Target: Cupin type-2 domain-containing protein, from bacteria.

Target sequence: MDVVDVFEHRGEFFTVLQETTRSQTAVMTIAPGADAGPEERHEADQIIYVVEGEAAVRVGEKEHRARAGSLVTIAAGTRHHVRNTGRTPLFFVTVYAPPEY

Starting nanobody, numbered sequentially along the chain: QVQLVETGGGLVQPGGSLRLSCTASGFTFSNYRMRWVRQAPGKGLEWLSGIGASAFATTYADSVKGRFTISRDNAKNTLYLQMNSLQPDDTAVYFCAAASRYSFVPFNSVEGLQYWGQGTQVTVSS

Structure prediction before any mutation:
């Protein structure tokens, strides 16, 4: 069954949940003041949905504020960086198309 | 005790074929993304191919695309590499390696892989 409860993975830094040849889902939990890793670029499109908390998401040269309920699209090849700017854990779902991890 | 054990290596003439197997024990194989990596004499590790925890998501290095096929049988805890059109440049020790779904390791990385086999020698020579 390809249905998962993302809340069973809250608190895990990074966990791949599902994958096909065309897409890959994962979750991340980022501690207050921490980030999701160094600035990077992927050969995949990346979509981020913020479930809990708030983030500063740099996409290219622009930085965006993303709170719970925000969707962020990061086109393939675009440098990006995700940082937890809140005082509580940042929990988000991410999709890579195609798989990256 | 975790083990990955490669078999199927050996001596083959140029243009020949071999099928490598990697049998896993001591962990839940179906939760792991799997990789094939090789090390030629005097060279570093070269990522060759990867397969997702399900058998559907496969990737290949350009150097082997079209000649090598990765597959897995989760019921048998076994990973495979079918190698066709082998050339002397394919001479190397071939390793299987595993990354859990918790690992933040890109599909084509040789870094941060959690479990490794001991390798099997493939020699392509006339």
């Amino acid at each position: 069954m390809d249905v998962v409860d993302v809340f069973e993975h809250r608190g895990e830094f990074f966990t791949v949940l599902q994958e096909t040849t065309r897409s890959q889902t994962a979750v991340m939990t980022i501690a207050p003041g921490a980030d999701a890793g160094p600035e990077e670029r992927h050969e995949a499109d990346q979509i981020i949905y913020v479930v809990e908390g708030e983030a500063a998401v740099r996409v290219g040269e622009k930085e965006h504020r993303a709170r719970a309920g925000s969707l962020v699209t990061i086109a393939a090849g675009t440098r990006h960086h995700v940082r937890n700017t809140g005082r509580t854990p940042l929990f988000f779902v991410t999709v890579y198309a195609p798989p990256e991890y | 005790q975790v083990q990955l054990v490669e078999t199927g290596g050996g001596l083959v003439q140029p243009g020949g074929s071999l099928r490598l197997s990697c049998t896993a024990s001591g962990f839940t194989f179906s939760n792991y993304r799997m990789r094939w990596v090789r090390q030629a004499p005097g060279k570093g590790l070269e990522w060759l191919s990867g397969i997702g925890a399900s058998a559907f998501a496969t990737t290949y290095a350009d150097s082997v695309k079209g000649r090598f096929t990765i597959s897995r049988d989760n019921a048998k805890n076994t990973l495979y590499l079918q190698m066709n059109s082998l050339q002397p440049d394919d001479t190397a020790v071939y390793f299987c390696a595993a990354a859990s779904r918790y690992s933040f390791v890109p599909f084509n990385s040789v870094e941060g892989l959690q479990y490794w086999g001991q390798g099997t020698q493939v020699t392509v020579s006339s």

All structures and changes in binding described here come from computation, not experiment.

## Step 1: R33I and V105W

What happens when the binder takes R33I in CDR1 and V105W in CDR3?

Result: Predicted binding is reduced, so the starting design remains the baseline. Binder R33 hydrogen-bonds to the backbone of target Y101, which V105 only grazes. Isoleucine's side chain cannot make that bond, and tryptophan may be too bulky, but the variant has no reliable pose to support either explanation.

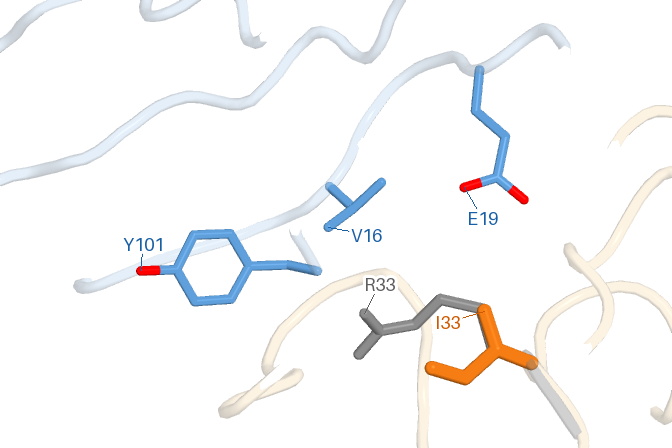
R33I laid onto the earlier design's pose, with the old side chain gray, the new one orange, and target V16, E19 and Y101 blue. Each close-up shows one of several predicted models, with close polar atoms joined by dashes; the text counts only contacts that most of the models share.

## Step 2: F104P and N108R

How does the binder fare with F104P and N108R, both in CDR3?

Result: Predicted binding is improved, and both substitutions join the baseline. F104 lies against target F13, F14, M28 and Y101, whereas P104 keeps only F14. R108 reaches target E43, where N108 has no steady partner. In CDR2, S54 gains hydrogen bonding to target E19 and F56 settles against target T20. Proline may favorably restrain the loop and arginine may suit the acidic surface, but their effects cannot be separated.

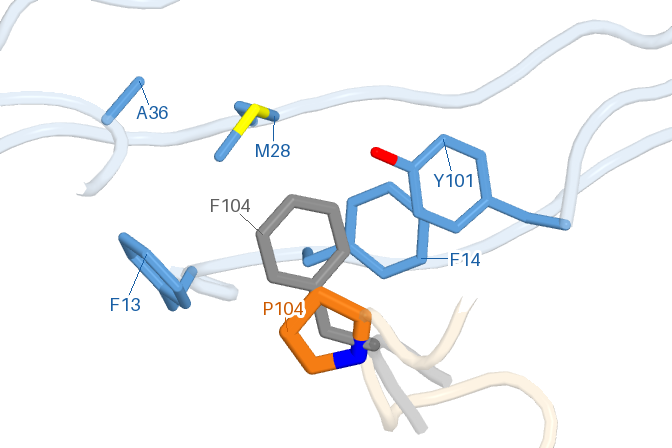
F104P beside target F13, F14, M28 and Y101.

## Step 3: Y102I

What follows when Y102I swaps a ring in CDR3 for a branched side chain?

Result: The variant is expected to be a weaker binder and is set aside. Either residue rests against target T15, but binder R33 loses its hydrogen bond to the target Y101 backbone. The ring may help position the wider interface.

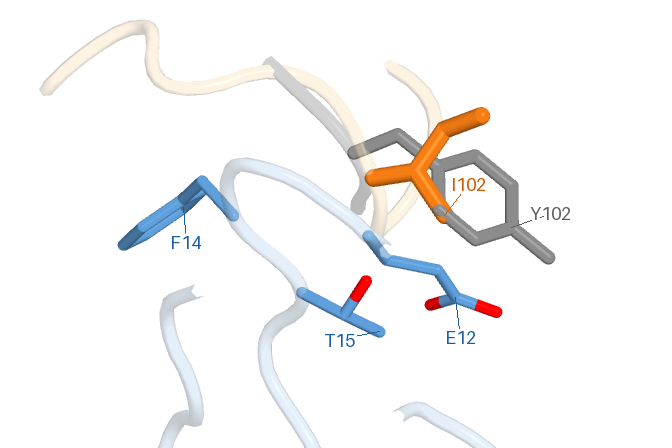
Y102I near target E12, F14 and T15.

## Step 4: Y102P and S103I

What do the neighboring CDR3 substitutions Y102P and S103I do?

Result: Predicted binding is greatly reduced, and the baseline stands. Binder Y102 normally contacts target T15 while S103 skims target F14, but the variant cannot be placed reliably. Proline could distort the backbone beside binder R101, which pairs with the backbone of target V16, although S103I may also contribute.

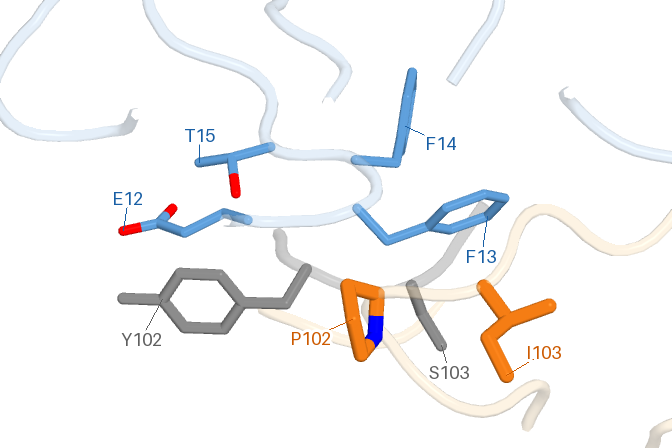
Y102P and S103I with target E12, F13, F14 and T15.

## Step 5: A55N and F56N

How does making CDR2 more polar, through A55N and F56N, affect the design?

Result: The pair is computed to be favorable and is carried forward. F56's packing against target T20 gives way to a hydrogen bond between the backbones of N56 and target T21. A55 brushes target E19, whereas N55 has no steady contact, and binder S54 stops hydrogen-bonding to E19. Asparagine is common in turns, so a change in loop shape may underlie the gain.

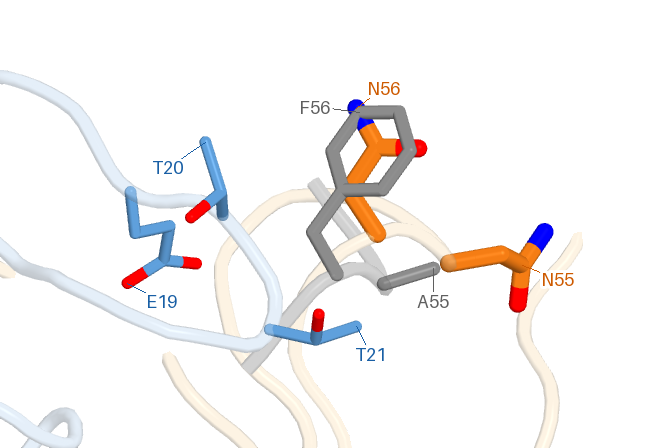
A55N and F56N beside target E19, T20 and T21.

## Step 6: F107L

What is the effect of F107L, which puts a smaller hydrophobic residue in CDR3?

Result: A stronger binder is expected, and this becomes the baseline. F107 contacts target P99, E100 and Y101. L107 keeps the backbone hydrogen bond with E100 but packs only against Y101. Meanwhile, binder A57 gains contact with target T20, and P104 with target Y101. Leucine may let the surrounding loops sit closer to the target.

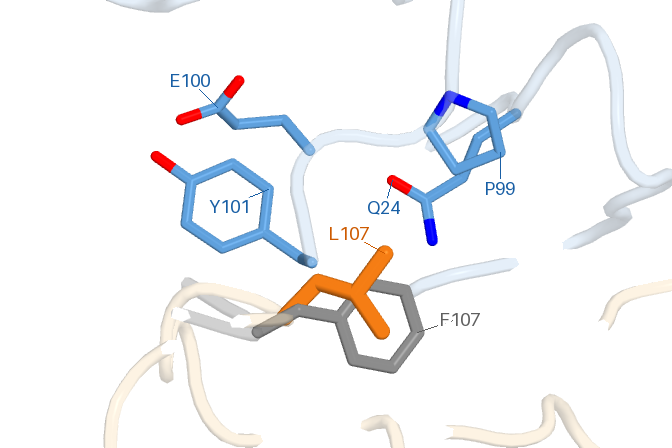
F107L among target Q24, P99, E100 and Y101.

## Step 7: S103Y and P104F

What if CDR3 gains aromatic rings through S103Y and P104F?

Result: Predicted binding is reduced, and neither is kept. Y103, like serine, only grazes target F14. F104 regains target F13 and M28, but binder R33 and P106 lose their hold on target Y101. That hold may matter more than the added hydrophobic contact.

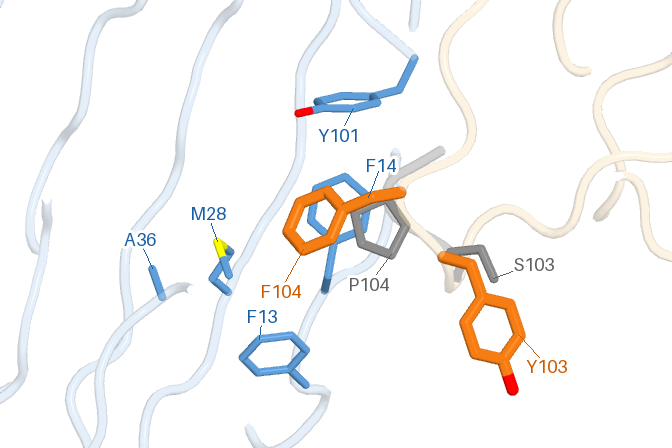
S103Y and P104F near target F13, F14, M28 and Y101.

## Step 8: Y102F and R108K

Where do the conservative CDR3 substitutions Y102F and R108K leave the binder?

Result: Predicted binding is essentially unchanged, so the baseline stays. F102 meets target T15 as tyrosine does, suggesting that the hydroxyl is dispensable, though binder R101 loses its own T15 contact. R108 has no steady partner in this baseline, and K108 only brushes target E43.

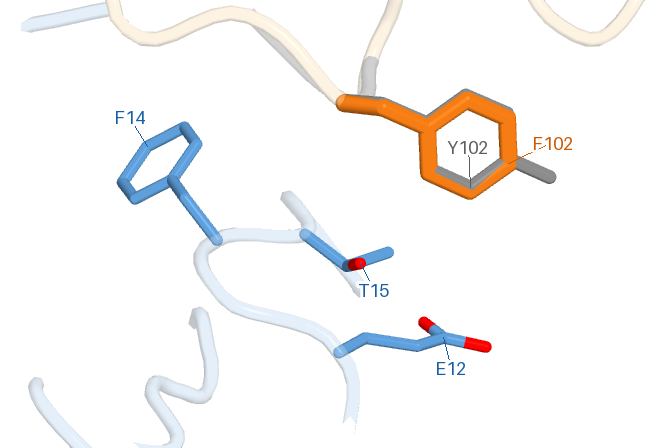
Y102F beside target E12, F14 and T15.

## Step 9: N55A

What happens when N55A returns this CDR2 position to alanine?

Result: The reversal is computed to be unfavorable, so N55 stays. Neither residue contacts the target steadily. Binder L107 even gains packing against target E100, and R108 a salt bridge to target E43, so the contacts do not explain the result. Asparagine may help by shaping its own loop.

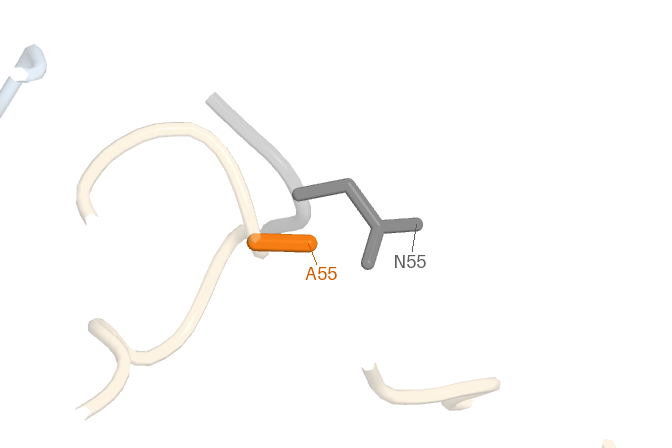
N55A, with no target residue close enough to be drawn.

## Step 10: V105G and Q114E

How does the design respond to V105G and Q114E in CDR3?

Result: It is expected to be a much weaker binder, and both are dropped. In the baseline, V105 lightly touches target Y101 and Q114 has no lasting target contact. The variant has no dependable pose. Glycine may loosen the loop, or the added negative charge may suit this acidic target poorly.

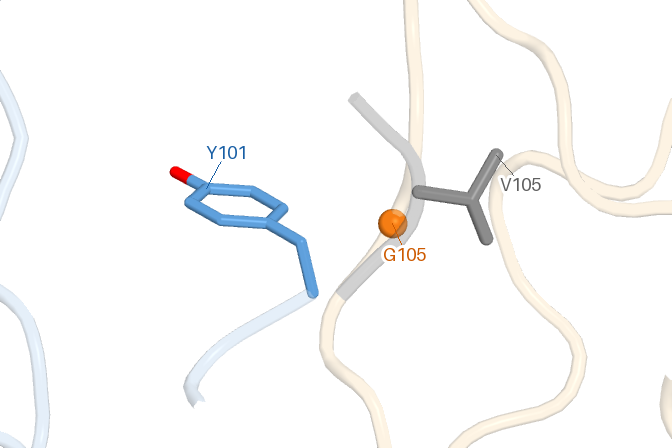
V105G next to target Y101.

## Step 11: P104Y and V105G

What comes of combining P104Y with V105G in CDR3?

Result: Predicted binding is sharply reduced, leaving the baseline in place. Y104 adds packing against target F13 and M28 and hydrogen-bonds to target E40 and the A36 backbone, while G105 still grazes target Y101. Binder R108 forms a salt bridge with target E43, and R33 leaves target Y101 for a salt bridge with E19. Losing that Y101 anchor, or loop stiffness, may outweigh all the new contacts.

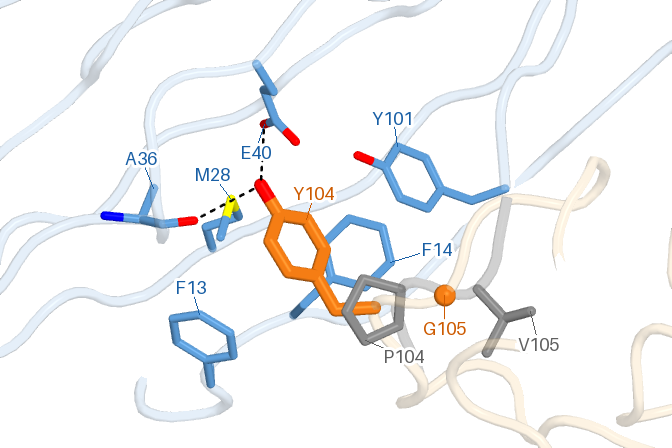
P104Y and V105G with target F13, F14, M28, A36, E40 and Y101.

## Step 12: S54F

What does S54F, a change from small and polar to aromatic, do in CDR2?

Result: It is computed to be strongly unfavorable and is not adopted. S54 has no steady contact in the baseline, and F54 only skims target L17 and E19. Binder R101 loses target T15, while L107 gains target E100 and R108 pairs with target E43. These shifts hardly explain so large a drop, though the ring may fit the loop poorly.

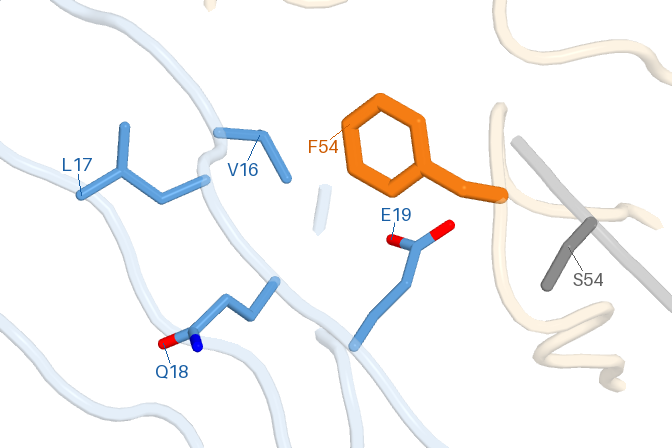
S54F near target V16, L17, Q18 and E19.

## Step 13: A57K

How does a positive charge in CDR2, introduced by A57K, fare?

Result: Predicted binding is greatly reduced, and alanine stays. Binder A57 sits against target E19 and T20, but no trustworthy pose emerges with lysine. Although E19 offers an opposite charge, there may be too little room for a long side chain.

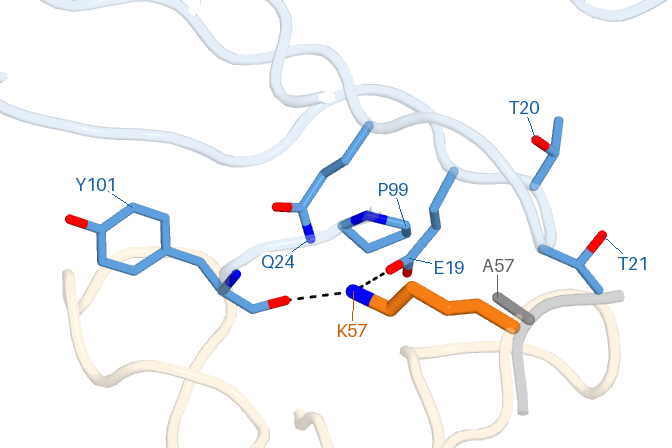
A57K with target E19, T20, T21, Q24, P99 and Y101.

## Step 14: G52A and P106K

What happens with G52A in CDR2 and P106K in CDR3?

Result: A weaker binder is expected, so the baseline holds. K106 keeps proline's contact with target Y101 and adds salt bridges to target E40 and E100. A52 presses against target E19, which glycine only grazes, and the backbone of binder A53 loses its hydrogen bond to E19. That loss, or the loss of proline's rigidity, may outweigh the charge pairing.

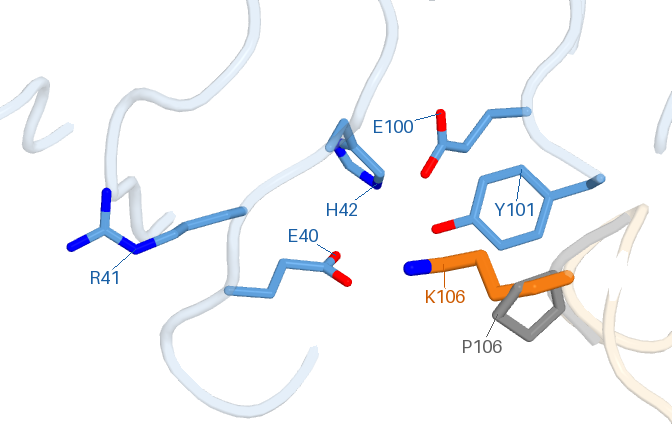
P106K beside target E40, E100 and Y101.

## Step 15: G52D and V105A

What is the effect of G52D in CDR2 together with V105A in CDR3?

Result: The pair is computed to be highly unfavorable and is discarded. Binder G52 and V105 lightly touch target E19 and Y101, respectively, and the variant's placement is uncertain. Aspartate could repel E19, but trimming V105 may also matter.

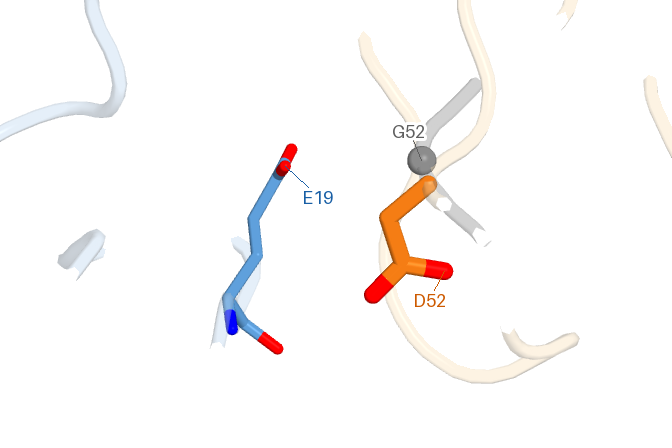
G52D next to target E19.

## Step 16: P104I and L107E

How do P104I and L107E, both in CDR3, change the picture?

Result: Predicted binding is much reduced, and neither is retained. In the baseline, P104 and L107 both lie against target Y101, and L107 pairs with the backbone of target E100. The variant lacks a reliable pose. Glutamate near E100 could be repelled, and removing proline could relax the loop.

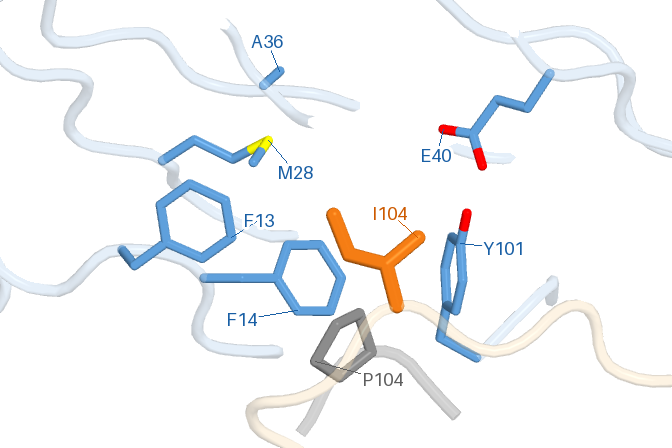
P104I among target F13, F14, M28 and Y101.

## Step 17: G52Y and P106K

What if G52Y in CDR2 accompanies P106K in CDR3?

Result: This variant is expected to bind more weakly, and the baseline remains. Y52 packs against target E19 and Y101 and hydrogen-bonds to the Y101 backbone, while K106 again forms salt bridges with target E40 and E100. As in step 14, binder A53 loses its bond to E19. A side chain at position 52 may disturb that bond, but P106K is present both times and could be responsible.

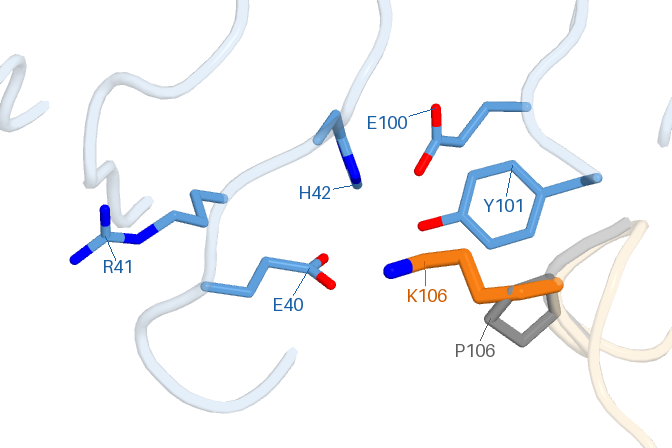
P106K with target E40, R41, H42, E100 and Y101.

## What the predictions favor

The best design is the baseline from step 6, carrying A55N, F56N, F104P, F107L and N108R. Its predicted binding is greatly improved over the start, and its interface is modelled with confidence.

Final sequence: QVQLVETGGGLVQPGGSLRLSCTASGFTFSNYRMRWVRQAPGKGLEWLSGIGASNNATTYADSVKGRFTISRDNAKNTLYLQMNSLQPDDTAVYFCAAASRYSPVPLRSVEGLQYWGQGTQVTVSS

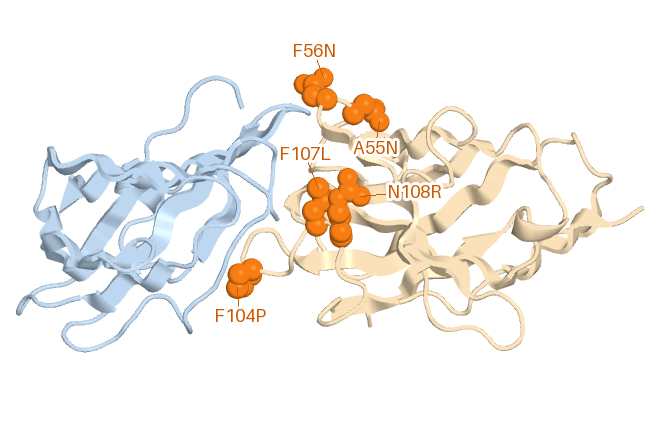
The final complex, with the target pale blue, the binder pale orange and side chains that differ from the start as orange spheres.

The predictions favor a binder that surrounds the target's terminal Y101. Binder R33 hydrogen-bonds to its backbone, while the compact, nonpolar P104, P106 and L107 pack against it. Backbone hydrogen bonds extend the interface, from binder L107 to target E100, R101 to target V16 and A53 to target E19. An aromatic residue at binder position 102 appears to suit target T15. In CDR2, the preference is for small residues at 54 and 57, asparagine at 55 and possibly glycine at 52.

The predictions argue against bulk at binder positions 54 and 57. More tentatively, since the evidence comes from paired substitutions, they disfavor acidic residues near target E19 or E100 and replacements within binder P104, V105 and P106. Extra salt bridges or aromatic contacts do not improve predicted binding in the variants that give up the hydrogen bond from binder R33 or A53.